The target was the phage repressor protein from Veillonella: MDVQALKAKILSCGYNIVEFSDRVGIDRSTFYRRLDKDGNNFTIEEALRIKAVLSLTDSEAYSIFLSK

The starting binder was a nanobody, numbered sequentially along its chain: QVQLVESGGGLVQTGGSLRLSCAASGRTSSIDDMGWFRQAPGKEREFVSSILWRNGFPFYANSVKGRFTISRDNAKNTVYLQMNSLKAEDTAVYYCAARVNPKGKYDSPGSYNYWGQGTQVTVSS

All structures and binding effects described here were predicted by computation, and none was measured.

The first mutant was R54H+K105N. In the starting design, which served as the baseline, the binder's Arg54 in CDR2 hydrogen-bonded to target Ser55, and its Lys105 in CDR3 rested against target Asp22. The pair was predicted to weaken binding. No reliable placement emerged for the mutant, so it was only an inference that the shorter side chains fell short of their partners.

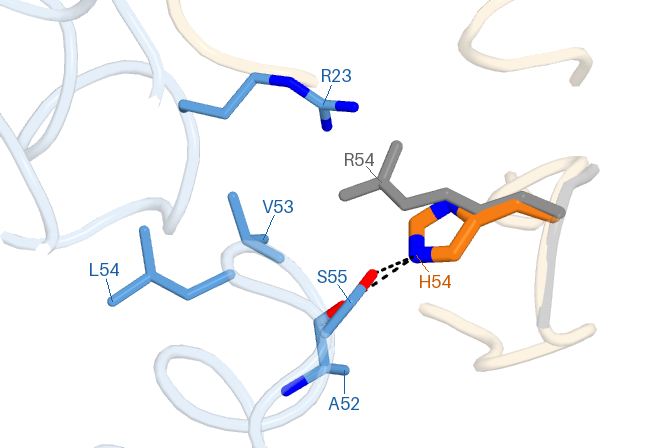
R54H is shown with the old side chain in gray, the new one in orange, and target residues including Ala52, Val53 and Ser55 in blue. These views use one predicted model apiece and draw its polar contacts as dashes; the text counts only contacts that most of the models share.

R54I+K105S replaced the same two partners of target Ser55 and Asp22. This binder was expected to be far looser than the baseline, and its bound arrangement was uncertain. Isoleucine has no side-chain hydrogen-bonding group and serine offers little packing surface, so either swap could have contributed.

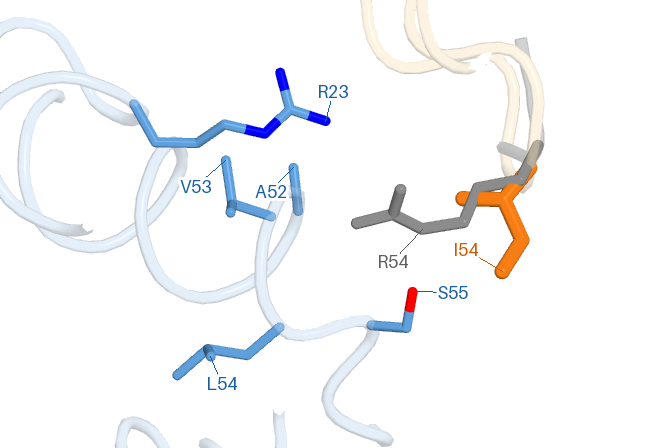
R54I is shown near target Ala52, Val53 and Ser55.

F57W+K105R again changed the neighbor of target Asp22, along with the binder's Phe57, a CDR2 ring lying against helical target residues Leu48, Arg49 and Ala52. Predicted binding moved downward. Both swaps kept their chemical class but added bulk, which suggested a problem of fit, although no dependable structure was available to confirm it.

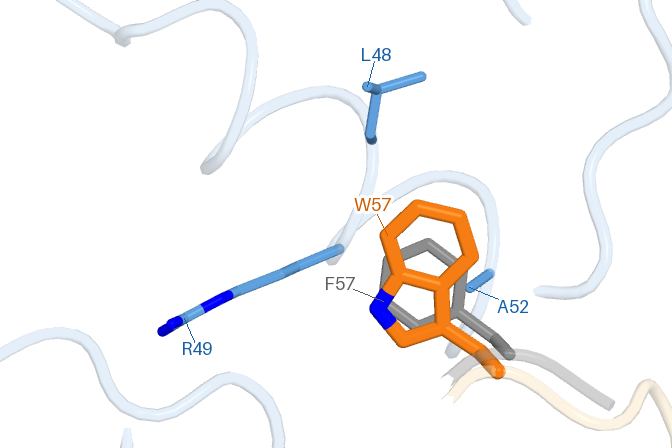
F57W is shown beside target Leu48, Arg49 and Ala52.

Y106L+D107G altered adjacent CDR3 residues. The binder's Tyr106 had lain against target Val24 and Gly25, where a helix gives way to a loop, while Asp107 had no lasting target contact. The mutant was modelled as far tighter and became the baseline. Leu106 stayed against Gly25 and formed a backbone-to-backbone hydrogen bond with target Asp22, and the backbone of the binder's Pro102 gained a hydrogen bond to target Tyr15. Gly107 also found no steady partner. A smaller side chain beside a flexible glycine may have let the loop settle closer, but neither swap could be credited alone.

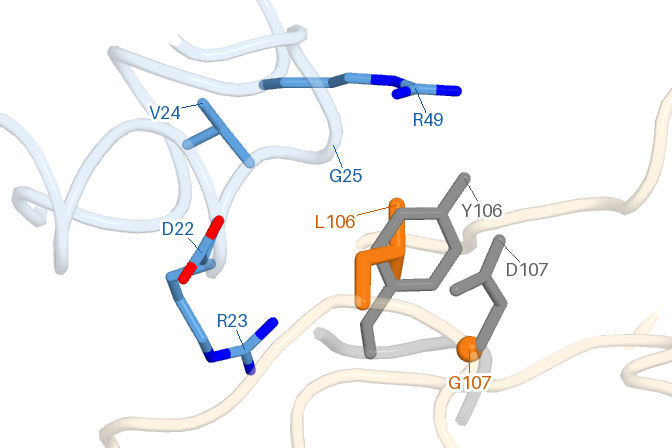
Y106L+D107G is shown with target Asp22, Arg23, Val24 and Gly25.

R54S+K103R was built on that baseline, where the binder's Arg54 hydrogen-bonded to target Ser55 and the backbone of Ala52 and Val53. Its Lys103, in CDR3, bonded to the backbone of target Gly14, lay against Tyr15 and Glu19, and formed a salt bridge with the latter. Computed engagement was greatly reduced. Ser54 made no steady contact, while Arg103 kept the hydrogen bond and salt bridge but lost the packing. Reach at position 54 and fit at 103 may both have mattered.

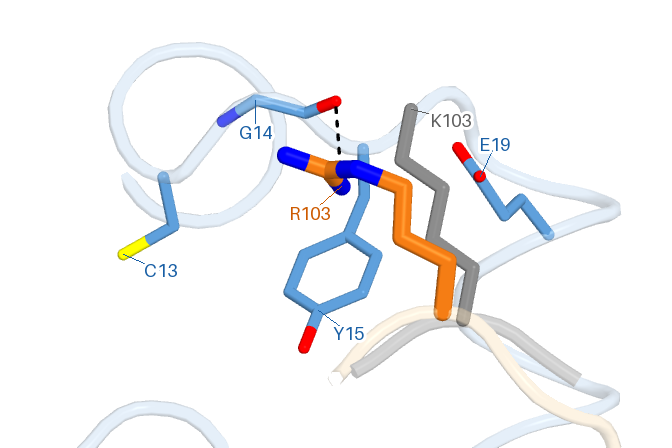
K103R is shown with target Gly14, Tyr15 and Glu19.

R54Y+R99Q changed the same hydrogen-bonding arginine and the binder's Arg99, in CDR3, which leaned on target Arg23 despite their like charges. With these swaps, modelled binding appeared much diminished. Tyr54 bonded only to the backbone of target Val53. The binder's Asn55, Phe59 and Gly104 gained contacts, but its Asp33 lost a salt bridge to target Arg23, and Phe57 left target Leu48 and Arg49. That rearrangement probably outweighed any relief from repulsion.

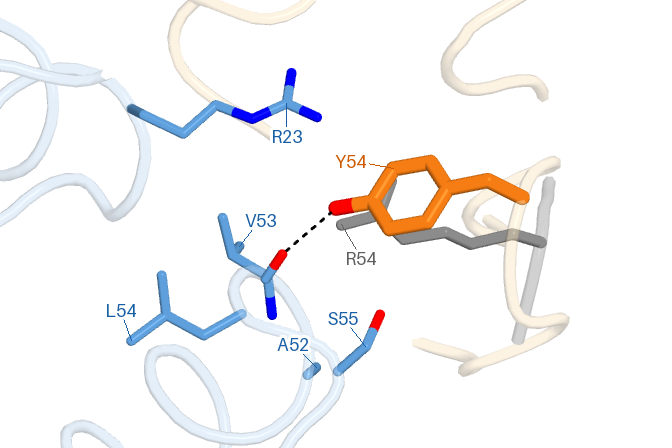
R54Y is shown near target Ala52, Val53 and Ser55.

D33Q+F59E replaced the binder's Asp33, the CDR1 salt-bridge partner of target Arg23, and Phe59, a CDR2 ring resting on target Arg49. The pair was predicted to weaken binding greatly, and the complex could not be modelled with confidence. Glutamine lacks the charge for a salt bridge, and glutamate, though attracted to arginine, may have been a poor substitute for a flat packing surface.

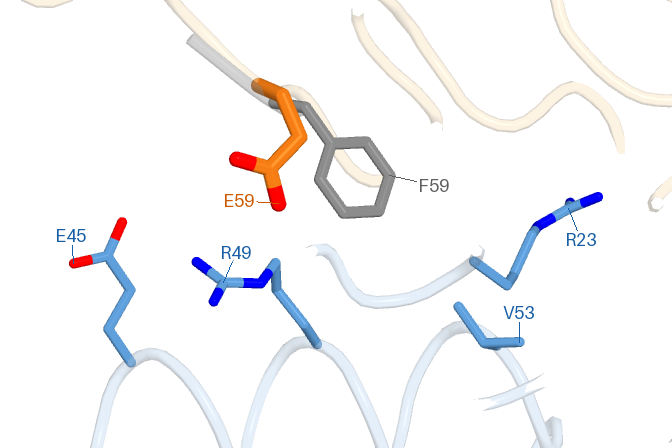
F59E is shown with target Glu45, Arg49 and Val53.

F59D+L106R changed that ring over target Arg49 together with the binder's Leu106, which met target Asp22 and Gly25. The binder was expected to be far looser than the baseline. Its contacts were unresolved, but putting charges at two nonpolar positions may have carried a cost, since charged groups resist shedding water.

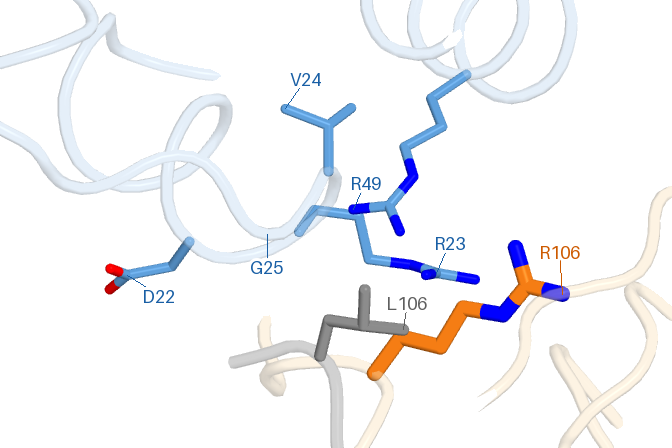
L106R is laid onto the earlier design's pose, near target Asp22, Val24 and Gly25.

G104A+L106I paired another swap of that leucine with one at the binder's Gly104, which only grazed target Asp22 and Arg23. Predicted binding went sharply downward, with no trustworthy placement. Alanine allows fewer backbone shapes than glycine, and isoleucine branches closer to the backbone than leucine, so these modest changes may have strained the loop.

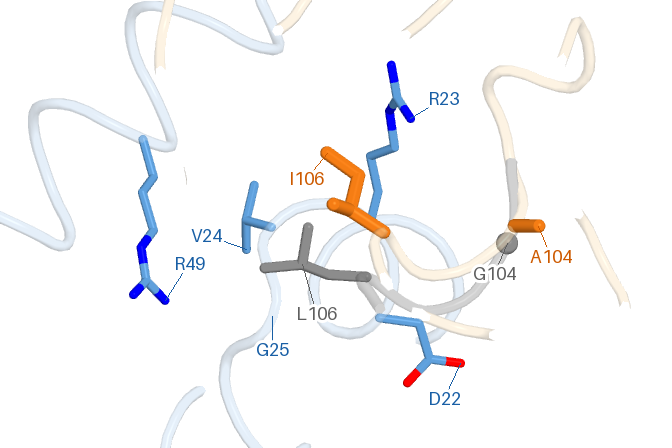
G104A+L106I is shown with target Asp22, Arg23, Val24 and Gly25.

D32S+R99K changed two binder residues around target Arg23: Asp32 in CDR1, which formed a salt bridge with it, and Arg99, which pressed against it. The mutant was modelled as tighter and became the baseline, with Y106L+D107G retained. Ser32 had no steady contact, Lys99 stayed near Arg23 without packing against it, and the binder's Pro102 lost its bond to target Tyr15. These losses did not explain the gain, though the slimmer lysine may have eased crowding between positive charges.

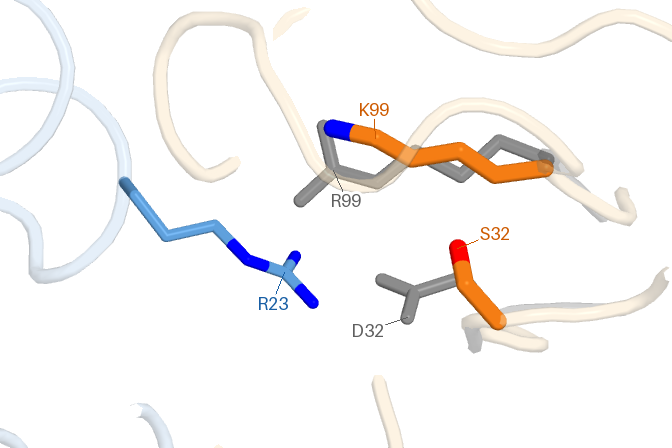
D32S+R99K is shown around target Arg23.

D33K+F57Y reversed the charge of the binder's remaining salt-bridge partner for target Arg23 and added a hydroxyl to the ring covering target Leu48, Arg49 and Ala52. Computed engagement fell far below the new baseline. No credible bound structure emerged, but repulsion between Lys33 and target Arg23 was a plausible cause, as was burial of the hydroxyl.

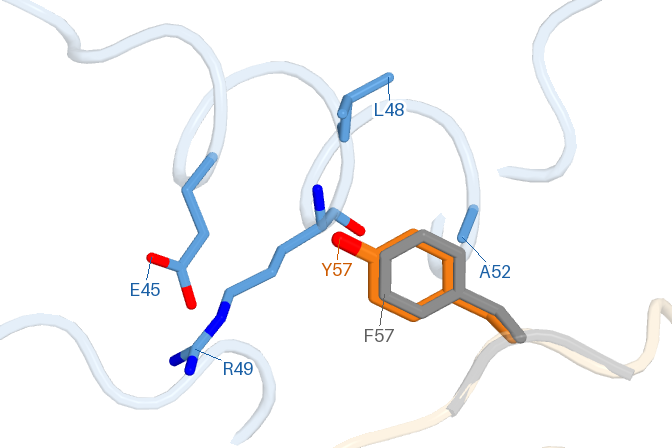
F57Y is laid onto the earlier design's pose, beside target Leu48, Arg49 and Ala52.

F57W+L106R enlarged that same ring and replaced the binder's leucine beside target Asp22 and Gly25. In their presence, predicted binding appeared greatly diminished, and the geometry remained in doubt. Each swap had already fared poorly with a different partner, which hinted that neither site welcomed extra bulk, although neither was tested alone.

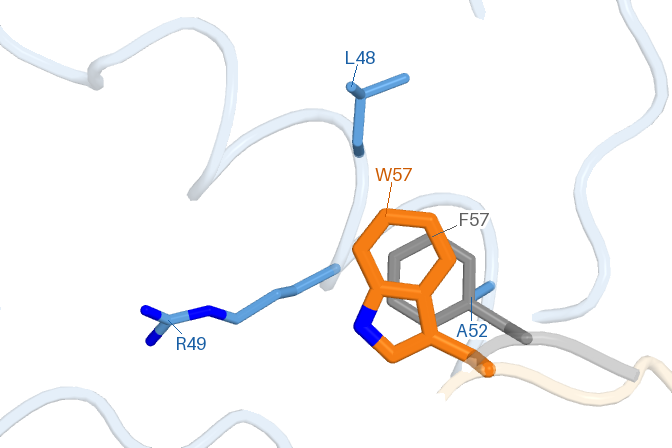
F57W is shown against target Leu48, Arg49 and Ala52.

R54Y+F59Y put tyrosines at the CDR2 positions touching target Ser55 and Arg49. The pair was predicted to weaken binding substantially, and no new contacts could be assigned reliably. Histidine, isoleucine, serine and tyrosine at position 54 had all accompanied losses, suggesting that arginine's long reach and hydrogen-bond donors suited this end of the target helix.

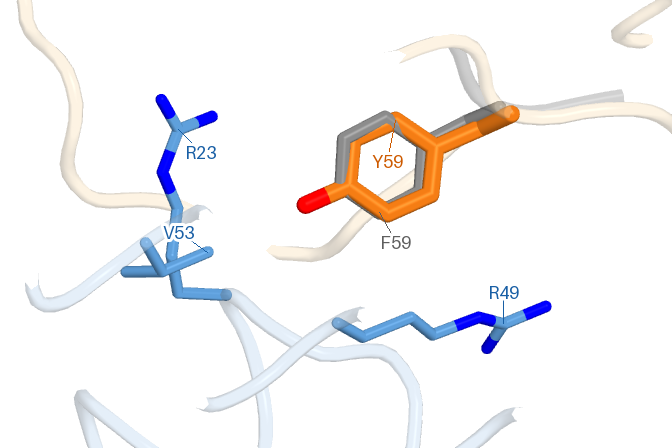
F59Y is shown with target Arg23, Arg49 and Val53.

D33E+L106I lengthened the binder's acid paired with target Arg23 and reshaped its leucine at target Asp22 and Gly25. The binder was expected to be far looser than the baseline. Glu33 kept the salt bridge, but Ile106 moved its backbone bond and packing to Arg23. Although the binder's Pro102 and Gly104 gained backbone bonds, its Leu52 lost contact with target Val53, and Phe57 with target Arg49. A shift around Arg23 may thus have loosened CDR2.

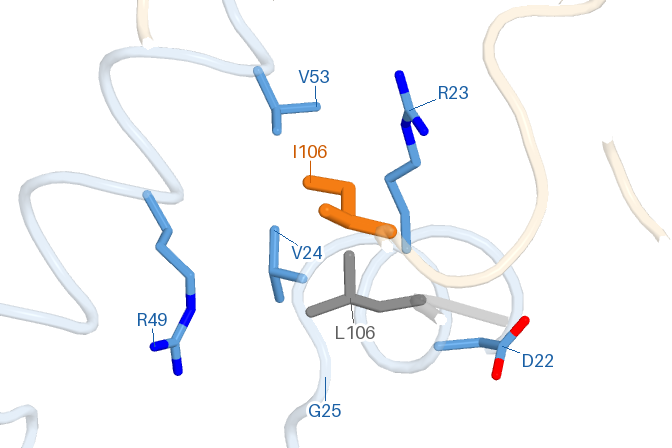
L106I is shown with target Asp22, Arg23, Gly25 and Val53.

K105R+L106F enlarged the binder's Lys105, which rested on target Asp22, and Leu106, which met Asp22 and Gly25. Predicted binding turned steeply downward. Phe106 preserved the leucine's contacts, whereas Arg105 left Asp22 and approached target Arg28. Repulsion between those arginines was a likely contributor, though a cost from the larger ring could not be excluded.

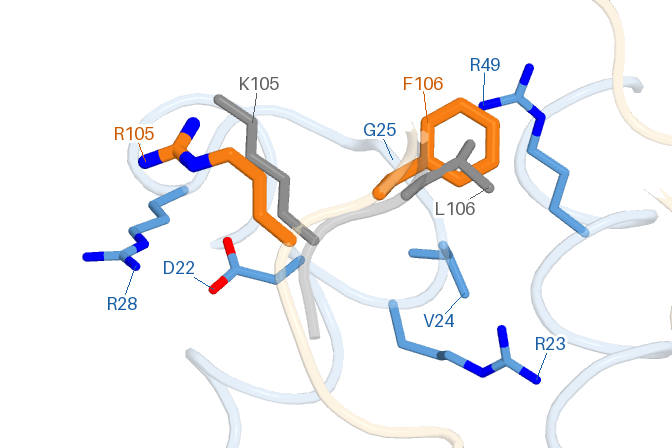
K105R+L106F is shown with target Asp22, Gly25 and Arg28.

P102E+K103A replaced the binder's Pro102, whose backbone bonded to target Arg23, and Lys103, which engaged target Gly14, Tyr15 and Glu19. Computed engagement was greatly reduced. Glu102 kept the backbone bond and added a hydrogen bond to Tyr15, but Ala103 made no lasting contact. The new bond probably could not repay the loss of the lysine's charge and reach, and perhaps of the proline's rigidity.

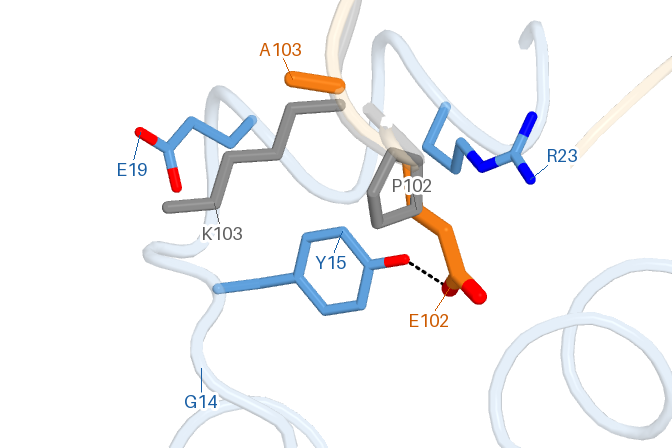
P102E+K103A is shown with target Gly14, Tyr15, Glu19 and Arg23.

The best design overall carried D32S+R99K+Y106L+D107G. It was predicted to bind far better than the start, with moderate confidence in its modelled interface.

Its sequence was: QVQLVESGGGLVQTGGSLRLSCAASGRTSSISDMGWFRQAPGKEREFVSSILWRNGFPFYANSVKGRFTISRDNAKNTVYLQMNSLKAEDTAVYYCAAKVNPKGKLGSPGSYNYWGQGTQVTVSS

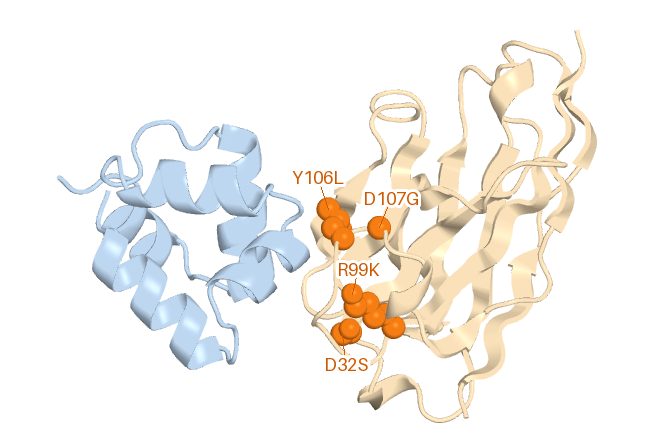
The whole final complex is shown with the target in pale blue, the binder in pale orange, and side chains that differ from the start as orange spheres.

Because swaps always came in pairs, preferences at single positions remained inferences. Along the target helix bearing Leu48, Arg49, Ala52 and Val53, the predictions favored nonpolar packing from the binder's Leu52, Phe57 and Phe59, edged by hydrogen bonds from Arg54 and Asn55 and a salt bridge from framework Lys65 to target Glu45. Facing target Arg23, they favored a short acid at binder position 33, accompanied by Ser32 and Lys99. In CDR3, they favored Lys103 reaching target Glu19, Lys105 against target Asp22, and Leu106 followed by glycine, with Pro102 and Gly104 retained. They argued against replacing Arg54 or Lys103, making the phenylalanines larger or more polar, removing the negative charge at position 33, and assuming that a chemically similar side chain would fit at 105 or 106.